The target was the head-tail adaptor protein from Akkermansia.

Target sequence: MSLAGEIKKLLDLGDHEQEEAWGERVMVDGQECRGVFAPLEGWYEVELGGRVCKVQTSLRVRRKALKGVPAAGRKVVAVRSGRAFRIARVRDWAGDVALVLELSEV

Starting binder: SNEWLRRLRKLAKNNGGFFDLIVEAVEFFKHRPSILKKLIKIVERAIKRTKSKKARKDLIEAKKIIEEIIAQ

Predicted complex (target, then binder):
Amino acid sequence: MSLAGEIKKLLDLGDHEQEEAWGERVMVDGQECRGVFAPLEGWYEVELGGRVCKVQTSLRVRRKALKGVPAAGRKVVAVRSGRAFRIARVRDWAGDVALVLELSEV
Amino acid sequence: SNEWLRRLRKLAKNNGGFFDLIVEAVEFFKHRPSILKKLIKIVERAIKRTKSKKARKDLIEAKKIIEEIIAQ
Repeated sequence: MSLAGEIKKLLDLGDHEQEEAWGERVMVDGQECRGVFAPLEGWYEVELGGRVCKVQTSLRVRRKALKGVPAAGRKVVAVRSGRAFRIARVRDWAGDVALVLELSEV
Repeated sequence: SNEWLRRLRKLAKNNGGFFDLIVEAVEFFKHRPSILKKLIKIVERAIKRTKSKKARKDLIEAKKIIEEIIAQ
């Protein structure tokens, strides 16, 4: 296994553990999966649909839980709370393990 | 704020791919020193295997940054 593959394996194990411990049901662009919400370190503002929005939340989901990379502007809903978000940016790392969705709450 | 993140991202900007994975892993595991120690072992092997003096120097710096995070 390559050294990069070893790091990806650590990330995959960490994602599994985190999802088991703190994962919750979310709807990402109409697709139900499990993900982990966290405050976005280094929050920022962005223009979304002509409005300035604060991007303060991240959602980490396994890449294989989705049928594709969701587009910016698409909706995310935390199923239990009903909290709704728009995707401001997608961090699609070369690791292929997880997507990090940077979210603005609606 | 997070000076270690700025330092790591600078190394990744100069080197790419493998360093991007290091940054992602450190961000994810910053509060898990046992996992960061495992990451250090992987970085140590990268230091031994790399043929580039520049990349080796940057890997040594990445290792140092991870050690500083563990020590906090």

All structures and binding outcomes described here were predicted by computation, and none was measured.

The first step made four replacements in the binder, p.Glu24Phe/p.Phe28Asn/p.Arg32Lys/p.Ala46Phe. On helix 2, Glu24 had touched target Leu11 and Trp93 and paired with Arg60, while Phe28 had covered target Leu11, Gly14, Asp15, Gln18 and Arg60. Loop residue Arg32 had formed a salt bridge with target Glu17, and Ala46 had grazed target Leu3. The variant was far inferior by the score, so the starting design remained the incumbent. No reliable pose emerged. Losing an aromatic contact and a charge pair could explain that, but the four effects were inseparable.

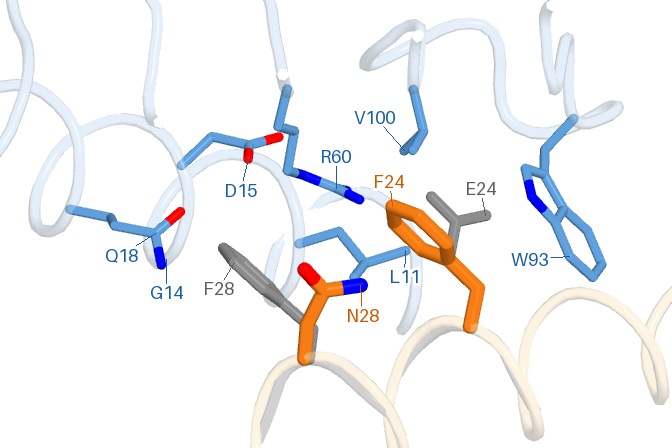
Replacements p.Glu24Phe/p.Phe28Asn laid onto the earlier pose near target Leu11, Arg60 and Trp93, with old side chains gray, new ones orange and target residues blue. The close-ups each come from a single predicted structure, whose polar contacts are dashed; the text goes by what most predictions agree on, which may be fewer bonds.

Next came p.Leu21Phe, at a helix 2 position that had rested against target Ala4, Ile7 and Lys8. By the score it was inferior to the incumbent. The binder could not be placed with confidence, so there were no contacts to show why the ring fared poorly in this sequence.

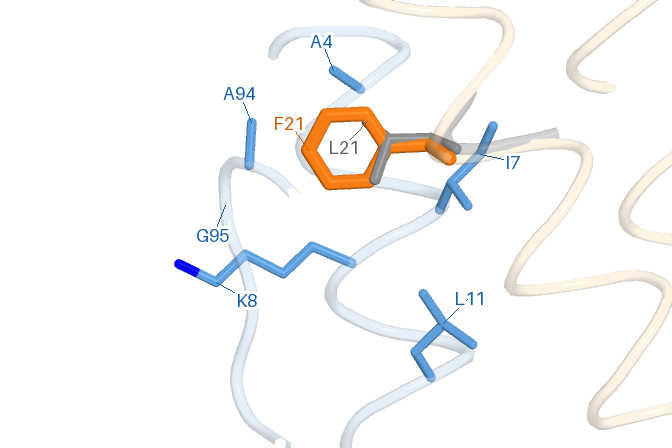
Replacement p.Leu21Phe beside target Ala4, Ile7, Lys8 and Ala94.

The replacement p.Phe29Met changed the loop just after helix 2, where the ring had lain over target Leu10, Leu11 and Gly14. It proved inferior by the score and was dropped. The pose was uncertain, but a flexible methionine may cover the shallow surface around a glycine less well than a flat ring does.

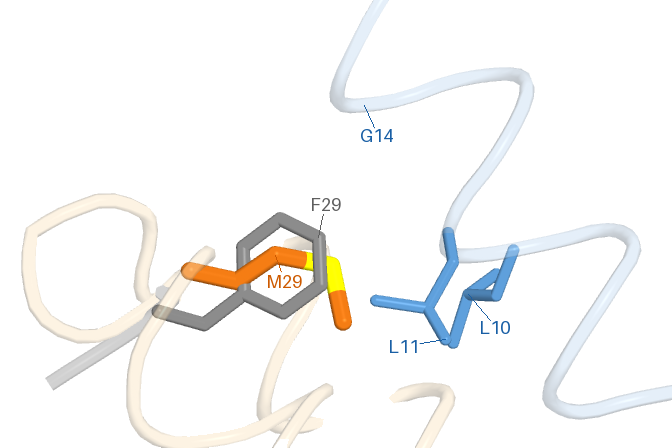
Replacement p.Phe29Met with target Leu10, Leu11 and Gly14.

The following step combined p.Asn2Pro/p.Asn14Arg/p.Glu24Gln/p.Phe28Gln. Binder Asn2 had hydrogen-bonded to target Glu41, binder Asn14 had lacked a steady partner, and Glu24 and Phe28 had shared target Leu11 and Arg60. The combination was inferior by the score. Pro2 and Arg14 made no lasting contact. Both glutamines touched target Leu11 and Trp93, and Gln24 hydrogen-bonded to the backbone of target Ala94. That bond apparently did not make up for the other losses, including the ring's broad coverage and the salt bridges to target Arg60 and Glu41.

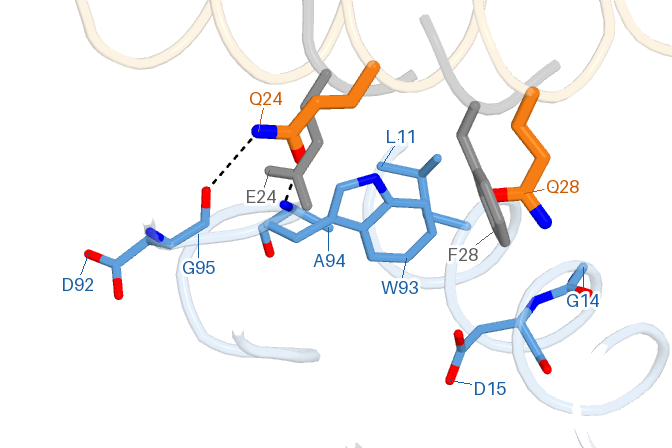
Replacements p.Glu24Gln/p.Phe28Gln among target Leu11, Gly14, Trp93 and Ala94.

On helix 3, p.Ile42His replaced a side chain that had sat against target Leu3, Glu6 and Ile7. This design was superior by the score and became the incumbent. His42 still touched target Glu6 and Ile7 and added a hydrogen bond to the glutamate, a plausible source of the gain. Other shifts may have mattered too: binder Glu24 gained a hydrogen bond to the backbone of target Ala94, and binder Arg9 no longer sat near the like charge of target Arg91, although binder Lys30 lost its salt bridge to target Glu41.

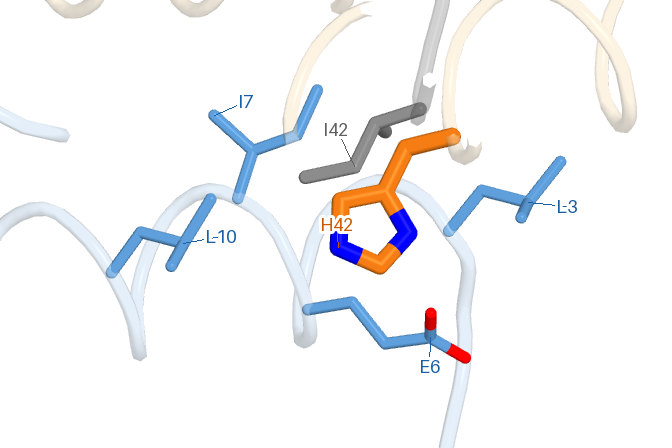
Replacement p.Ile42His beside target Leu3, Glu6, Ile7 and Leu10.

Onto that design went p.Trp4Phe/p.Phe28Ser/p.Ser34Asp/p.Lys38Arg. Phe28 had been touching target Leu11, Gly14, Gln18 and Trp93. Binder Lys38 had only brushed target Leu10, and the other two had made no steady contact. The result was far inferior by the score and yielded no dependable complex. I suspected the loss of the ring, since serine offers very little nonpolar surface, but this step did not isolate it.

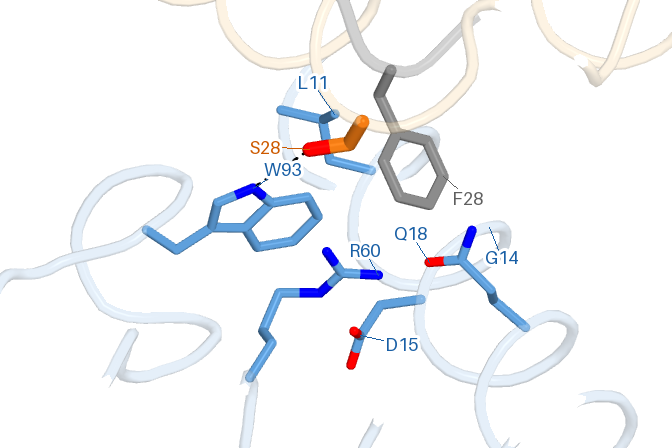
Replacement p.Phe28Ser with target Leu11, Gly14, Gln18 and Trp93.

Then came p.Glu24Leu/p.Ser34Asp/p.His42Ile/p.Lys57Gln. Glu24 had hydrogen-bonded to the backbone of target Ala94 and His42 to target Glu6, while binder Ser34 and Lys57 had no regular partners. Superior by the score, this variant took over as the incumbent, with all four replacements carried forward. Leu24 nestled against target Leu11, Trp93 and Ala94, and the restored Ile42 met target Leu3, Glu6, Ile7 and Leu10. Binder Phe28 also regained target Arg60, and binder Lys38 settled on target Leu10. Because Asp34 and Gln57 stayed out of the interface, the likeliest explanation was a leucine matching a largely nonpolar patch, though the credit belonged to the set.

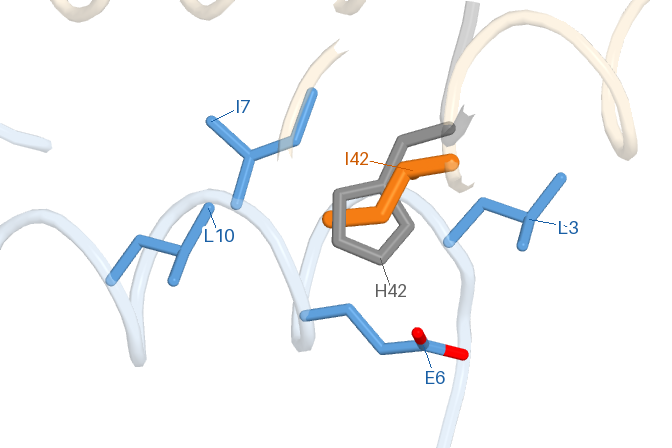
Replacement p.His42Ile near target Leu3, Glu6, Ile7 and Leu10.

The next step tried p.Phe28Asn alone, where the ring had spanned target Leu11, Gly14, Asp15, Gln18, Arg60 and Trp93. By the score it was far inferior. Asn28 reached only target Leu11, and binder Leu24 lost its contact with target Trp93. A short polar amide seemed unable either to cover this surface or to support the neighbouring packing.

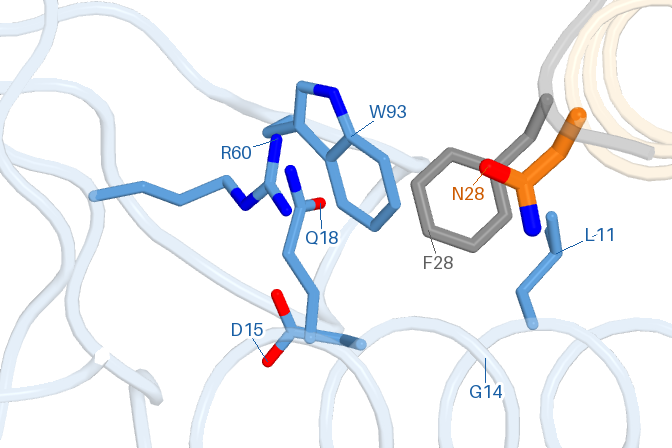
Replacement p.Phe28Asn among target Leu11, Gln18, Arg60 and Trp93.

With p.Phe28Lys, a long, charged side chain faced the same patch in place of the ring. It too was far inferior by the score. Lys28 touched target Leu11 and Gly14 and formed a salt bridge with Asp15, but it also came close to the positive charge of target Arg60. Repulsion and lost aromatic packing probably outweighed the new ion pair.

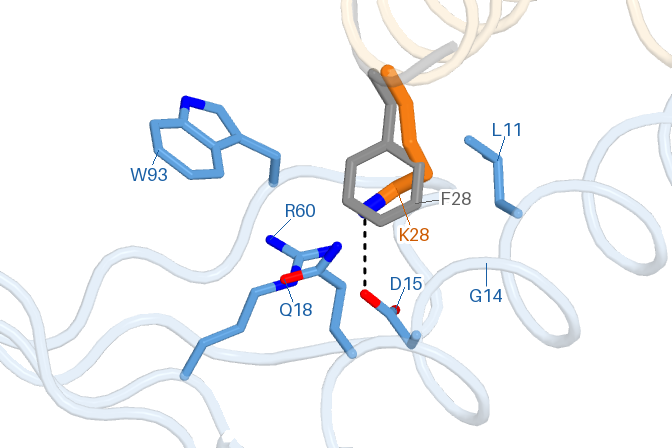
Replacement p.Phe28Lys with target Leu11, Gly14, Asp15 and Arg60.

Back on helix 3, p.Ile42Trp replaced the isoleucine lying against target Leu3, Glu6, Ile7 and Leu10. The design came out far inferior by the score, with no trustworthy placement on the target. Since both isoleucine and histidine had been accommodated here, the indole was perhaps simply too large.

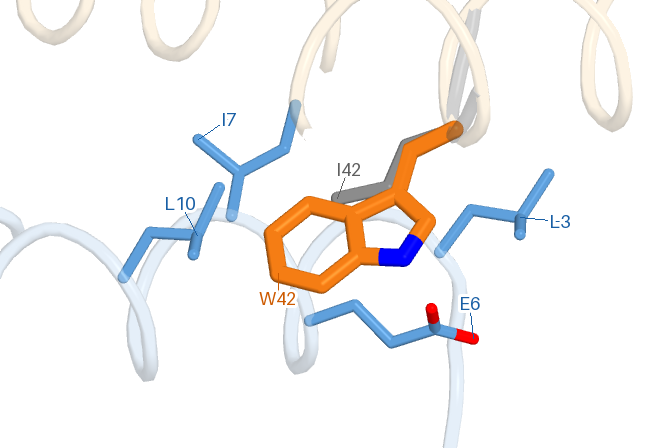
Replacement p.Ile42Trp laid onto the earlier pose, with target Leu3, Glu6, Ile7 and Leu10.

Another step introduced p.Phe28Ala/p.Lys30Gln/p.Ile35Phe/p.Lys48Ala. Phe28 had covered its patch around target Leu11, binder Ile35 had just reached target Leu10, and neither lysine had held a steady contact. This set was far inferior by the score. Phe35 spread over target Leu10, Leu13, Gly14 and Glu17, but Ala28 scarcely met target Leu11, Gln30 only grazed target Glu41, and binder Ile42 lost target Leu10. A new ring on helix 3 apparently could not stand in for the one removed from helix 2.

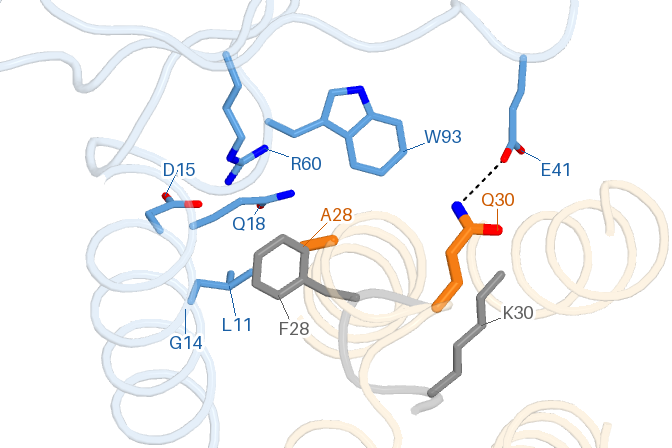
Replacements p.Phe28Ala/p.Lys30Gln near target Leu11, Glu41, Arg60 and Trp93.

The set p.Phe18Val/p.Phe28Val/p.Leu39Lys/p.Ala46Gly altered both of those helices. Besides Phe28 on its usual patch, Phe18 had touched target Leu3, Ala4 and Ile7, binder Leu39 had met target Ile7, and binder Ala46 had skimmed target Leu3. By the score the variant was far inferior. The pose shifted, bringing Val28 to target Ala21 and Trp22, and binder positions 18, 39 and 42 all lost target Ile7. Shrinking two aromatics and putting a charge in place of a packing leucine probably left too little to hold the original register.

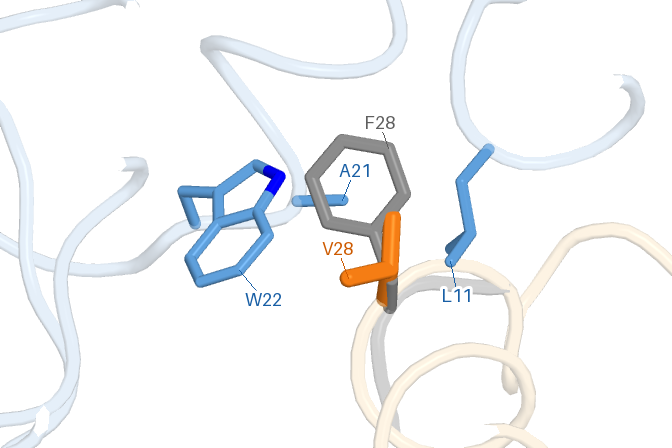
Replacement p.Phe28Val with target Leu11, Ala21 and Trp22, the old binder laid onto the new pose.

The single replacement p.Leu24Met changed the residue lying on target Leu11, Trp93 and Ala94. It was inferior by the score, and leucine stayed. Methionine touched the same residues, so the contacts did not explain the difference, although its more flexible chain may cost more to fix in place.

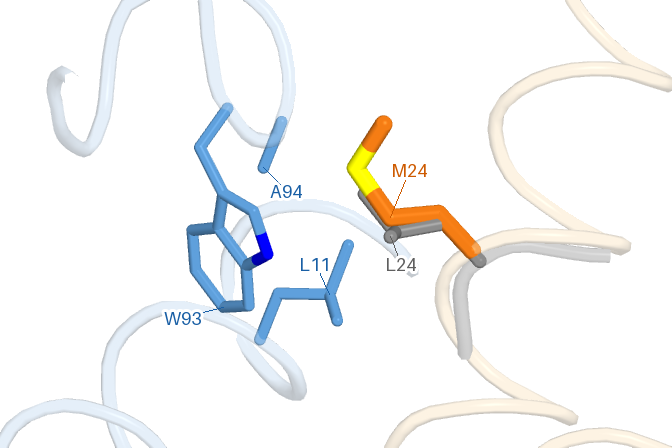
Replacement p.Leu24Met against target Leu11, Trp93 and Ala94.

Next was p.Leu21Met/p.Ile22Lys/p.Phe28Leu/p.Arg49Ile. Leu21 had contacted target Ala4, Ile7 and Lys8, and binder Ile22 had lightly touched that same isoleucine. Phe28 had occupied the patch around target Leu11, and Arg49 had leaned on target Leu3. The outcome was far inferior by the score, and no convincing pose was found. Leucine may have been too small at position 28, but any of the other replacements could have contributed.

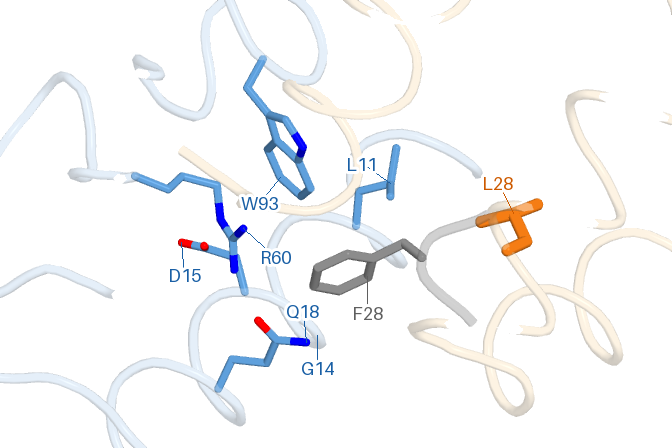
Replacement p.Phe28Leu laid onto the earlier pose, near target Leu11, Gly14, Arg60 and Trp93.

In p.Ala25Leu, the old residue was a helix 2 alanine whose methyl group had met target Leu11. The variant was far inferior to the incumbent by the score. Leu25 reached target Ile7, Leu10 and Leu11, yet binder Phe29 lost both of those leucines and binder Ile42 lost target Leu10. The larger side chain seemed to act as a wedge, gaining contacts at its neighbours' expense.

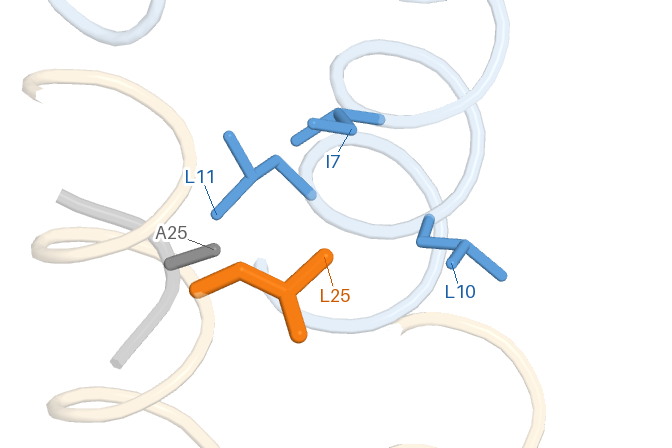
Replacement p.Ala25Leu beside target Ile7, Leu10 and Leu11.

The step p.Leu24Gln put an amide where leucine had touched target Leu11, Trp93 and Ala94. By the score, glutamine was inferior. It hydrogen-bonded to the backbone of target Ala94 but gave up the leucine's packing, which suggested that a good nonpolar fit was worth more here than that bond.

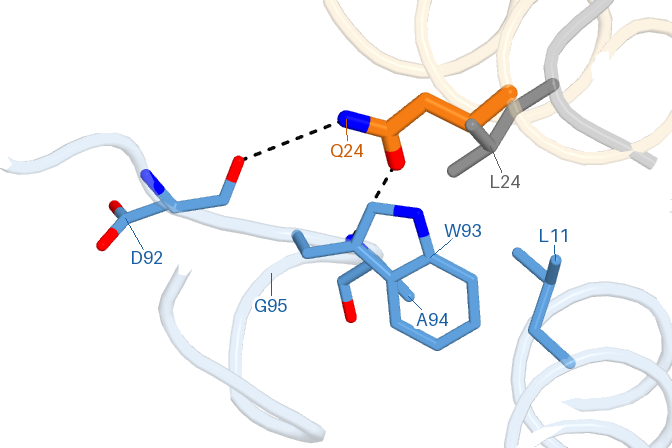
Replacement p.Leu24Gln with target Leu11, Trp93 and Ala94.

Then p.Leu21Pro replaced the leucine facing target Ala4, Ile7 and Lys8. This was far inferior by the score, and the binder's position was left unresolved. Proline lacks the amide hydrogen needed for helical hydrogen bonding, so it may have distorted helix 2 as well as removing contact surface.

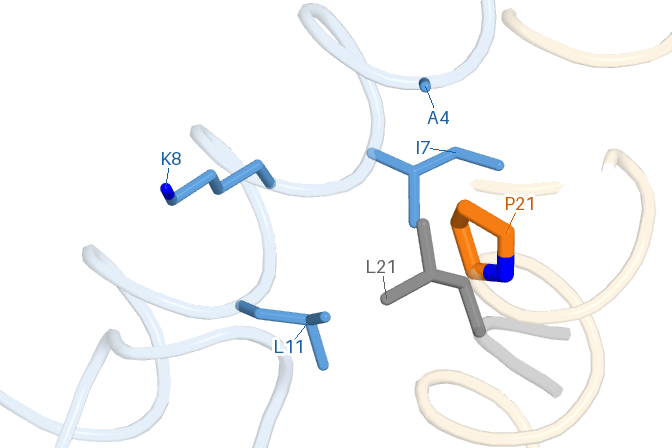
Replacement p.Leu21Pro near target Ala4, Ile7, Lys8 and Leu11.

A further step joined p.Leu24Phe/p.Phe29Leu/p.Arg32Asn/p.Ala46Leu. Leu24 had rested on target Leu11, Trp93 and Ala94, and Phe29 on target Leu10, Leu11 and Gly14. Binder Arg32 had paired with target Glu17, while Ala46 had hardly reached target Leu3. The design proved far inferior by the score. Without a credible pose, I could only guess among crowding at positions 24 and 46, the missing ring at 29 and the lost charge at 32.

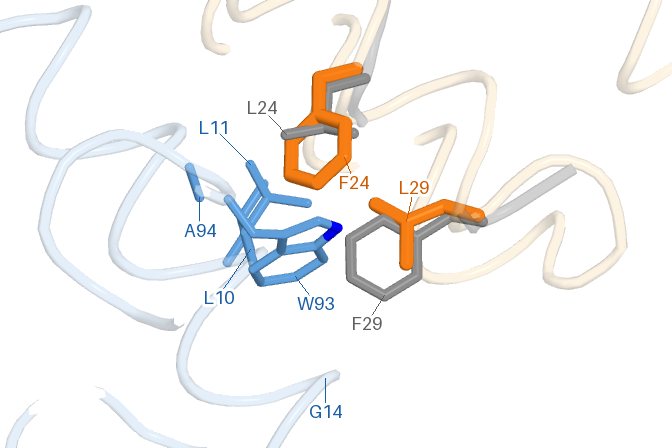
Replacements p.Leu24Phe/p.Phe29Leu laid onto the earlier pose, with target Leu10, Leu11, Gly14, Trp93 and Ala94.

The replacement p.Leu21Phe was then made in the incumbent carrying Leu24, Asp34 and Gln57, where Leu21 still lay on target Ala4, Ile7 and Lys8. This time it was superior by the score and was kept. Phe21 held those contacts and extended to target Ala94, although binder Ile42 lost target Leu10. The ring probably helped by bridging the target's helix and its Ala94 loop. The same replacement had been inferior in the starting design, so the background mattered. Leu24, one helical turn away, was plausibly a better neighbour for the ring than glutamate, but its effect was not separated from those of Asp34 and Gln57.

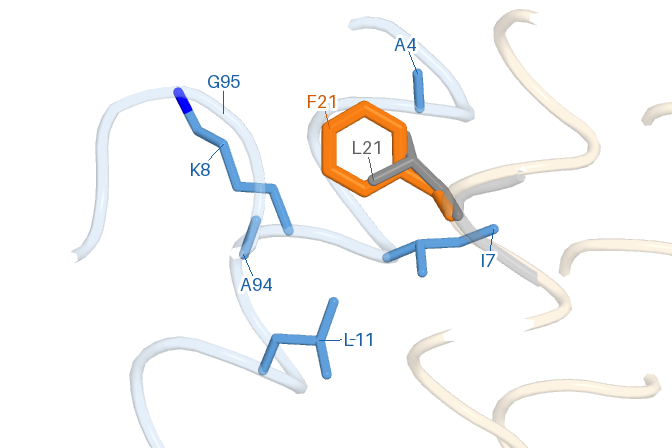
Replacement p.Leu21Phe among target Ala4, Ile7, Lys8 and Ala94.

That design, carrying p.Leu21Phe/p.Glu24Leu/p.Ser34Asp/p.Lys57Gln, was the best overall. It was far superior to the start by the score, and its interface was predicted with confidence.

Final binder: SNEWLRRLRKLAKNNGGFFDFIVLAVEFFKHRPDILKKLIKIVERAIKRTKSKKARQDLIEAKKIIEEIIAQ

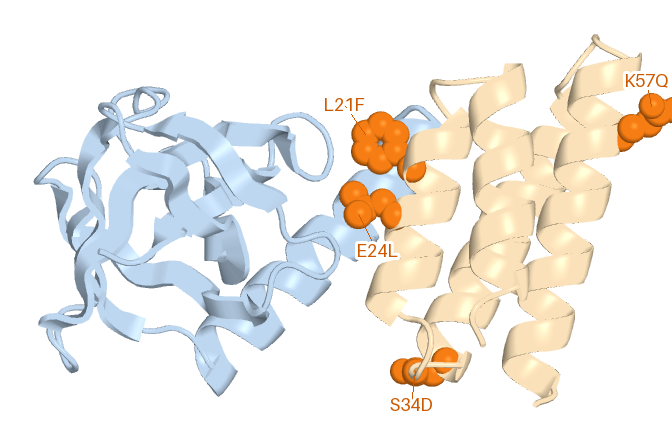
The whole final complex, with the target pale blue, the binder pale orange and side chains that differ from the start as orange spheres.

Taken together, the predictions favored a closely fitted nonpolar face against target Leu3, Ile7, Leu10 and Leu11, extending to Trp93 and Ala94. Helix 2 of the binder and the loop after it supplied much of that face. The clearest preference was for phenylalanine at 28, since every variant lacking it was inferior, including two that changed nothing else. Position 29 favored phenylalanine over methionine, 24 favored leucine over methionine or glutamine, and 25 favored a small alanine. Phenylalanine at 21 improved predicted binding only in the later background containing Leu24. On helix 3, position 42 accepted a medium-sized isoleucine or histidine. Binder Phe18 and Leu39 on target Ile7, and the salt bridges from binder Arg32 and Arg45 to target Glu17 and Glu6 respectively, persisted in the best model, though none was tested alone.

The predictions argued against extra bulk at 25, tryptophan at 42, proline at 21, and giving up the packing at 24 or 28 for a hydrogen bond or salt bridge. New contacts were no guarantee of stronger predicted binding, particularly when they came at the expense of the binder's rings at 28 and 29.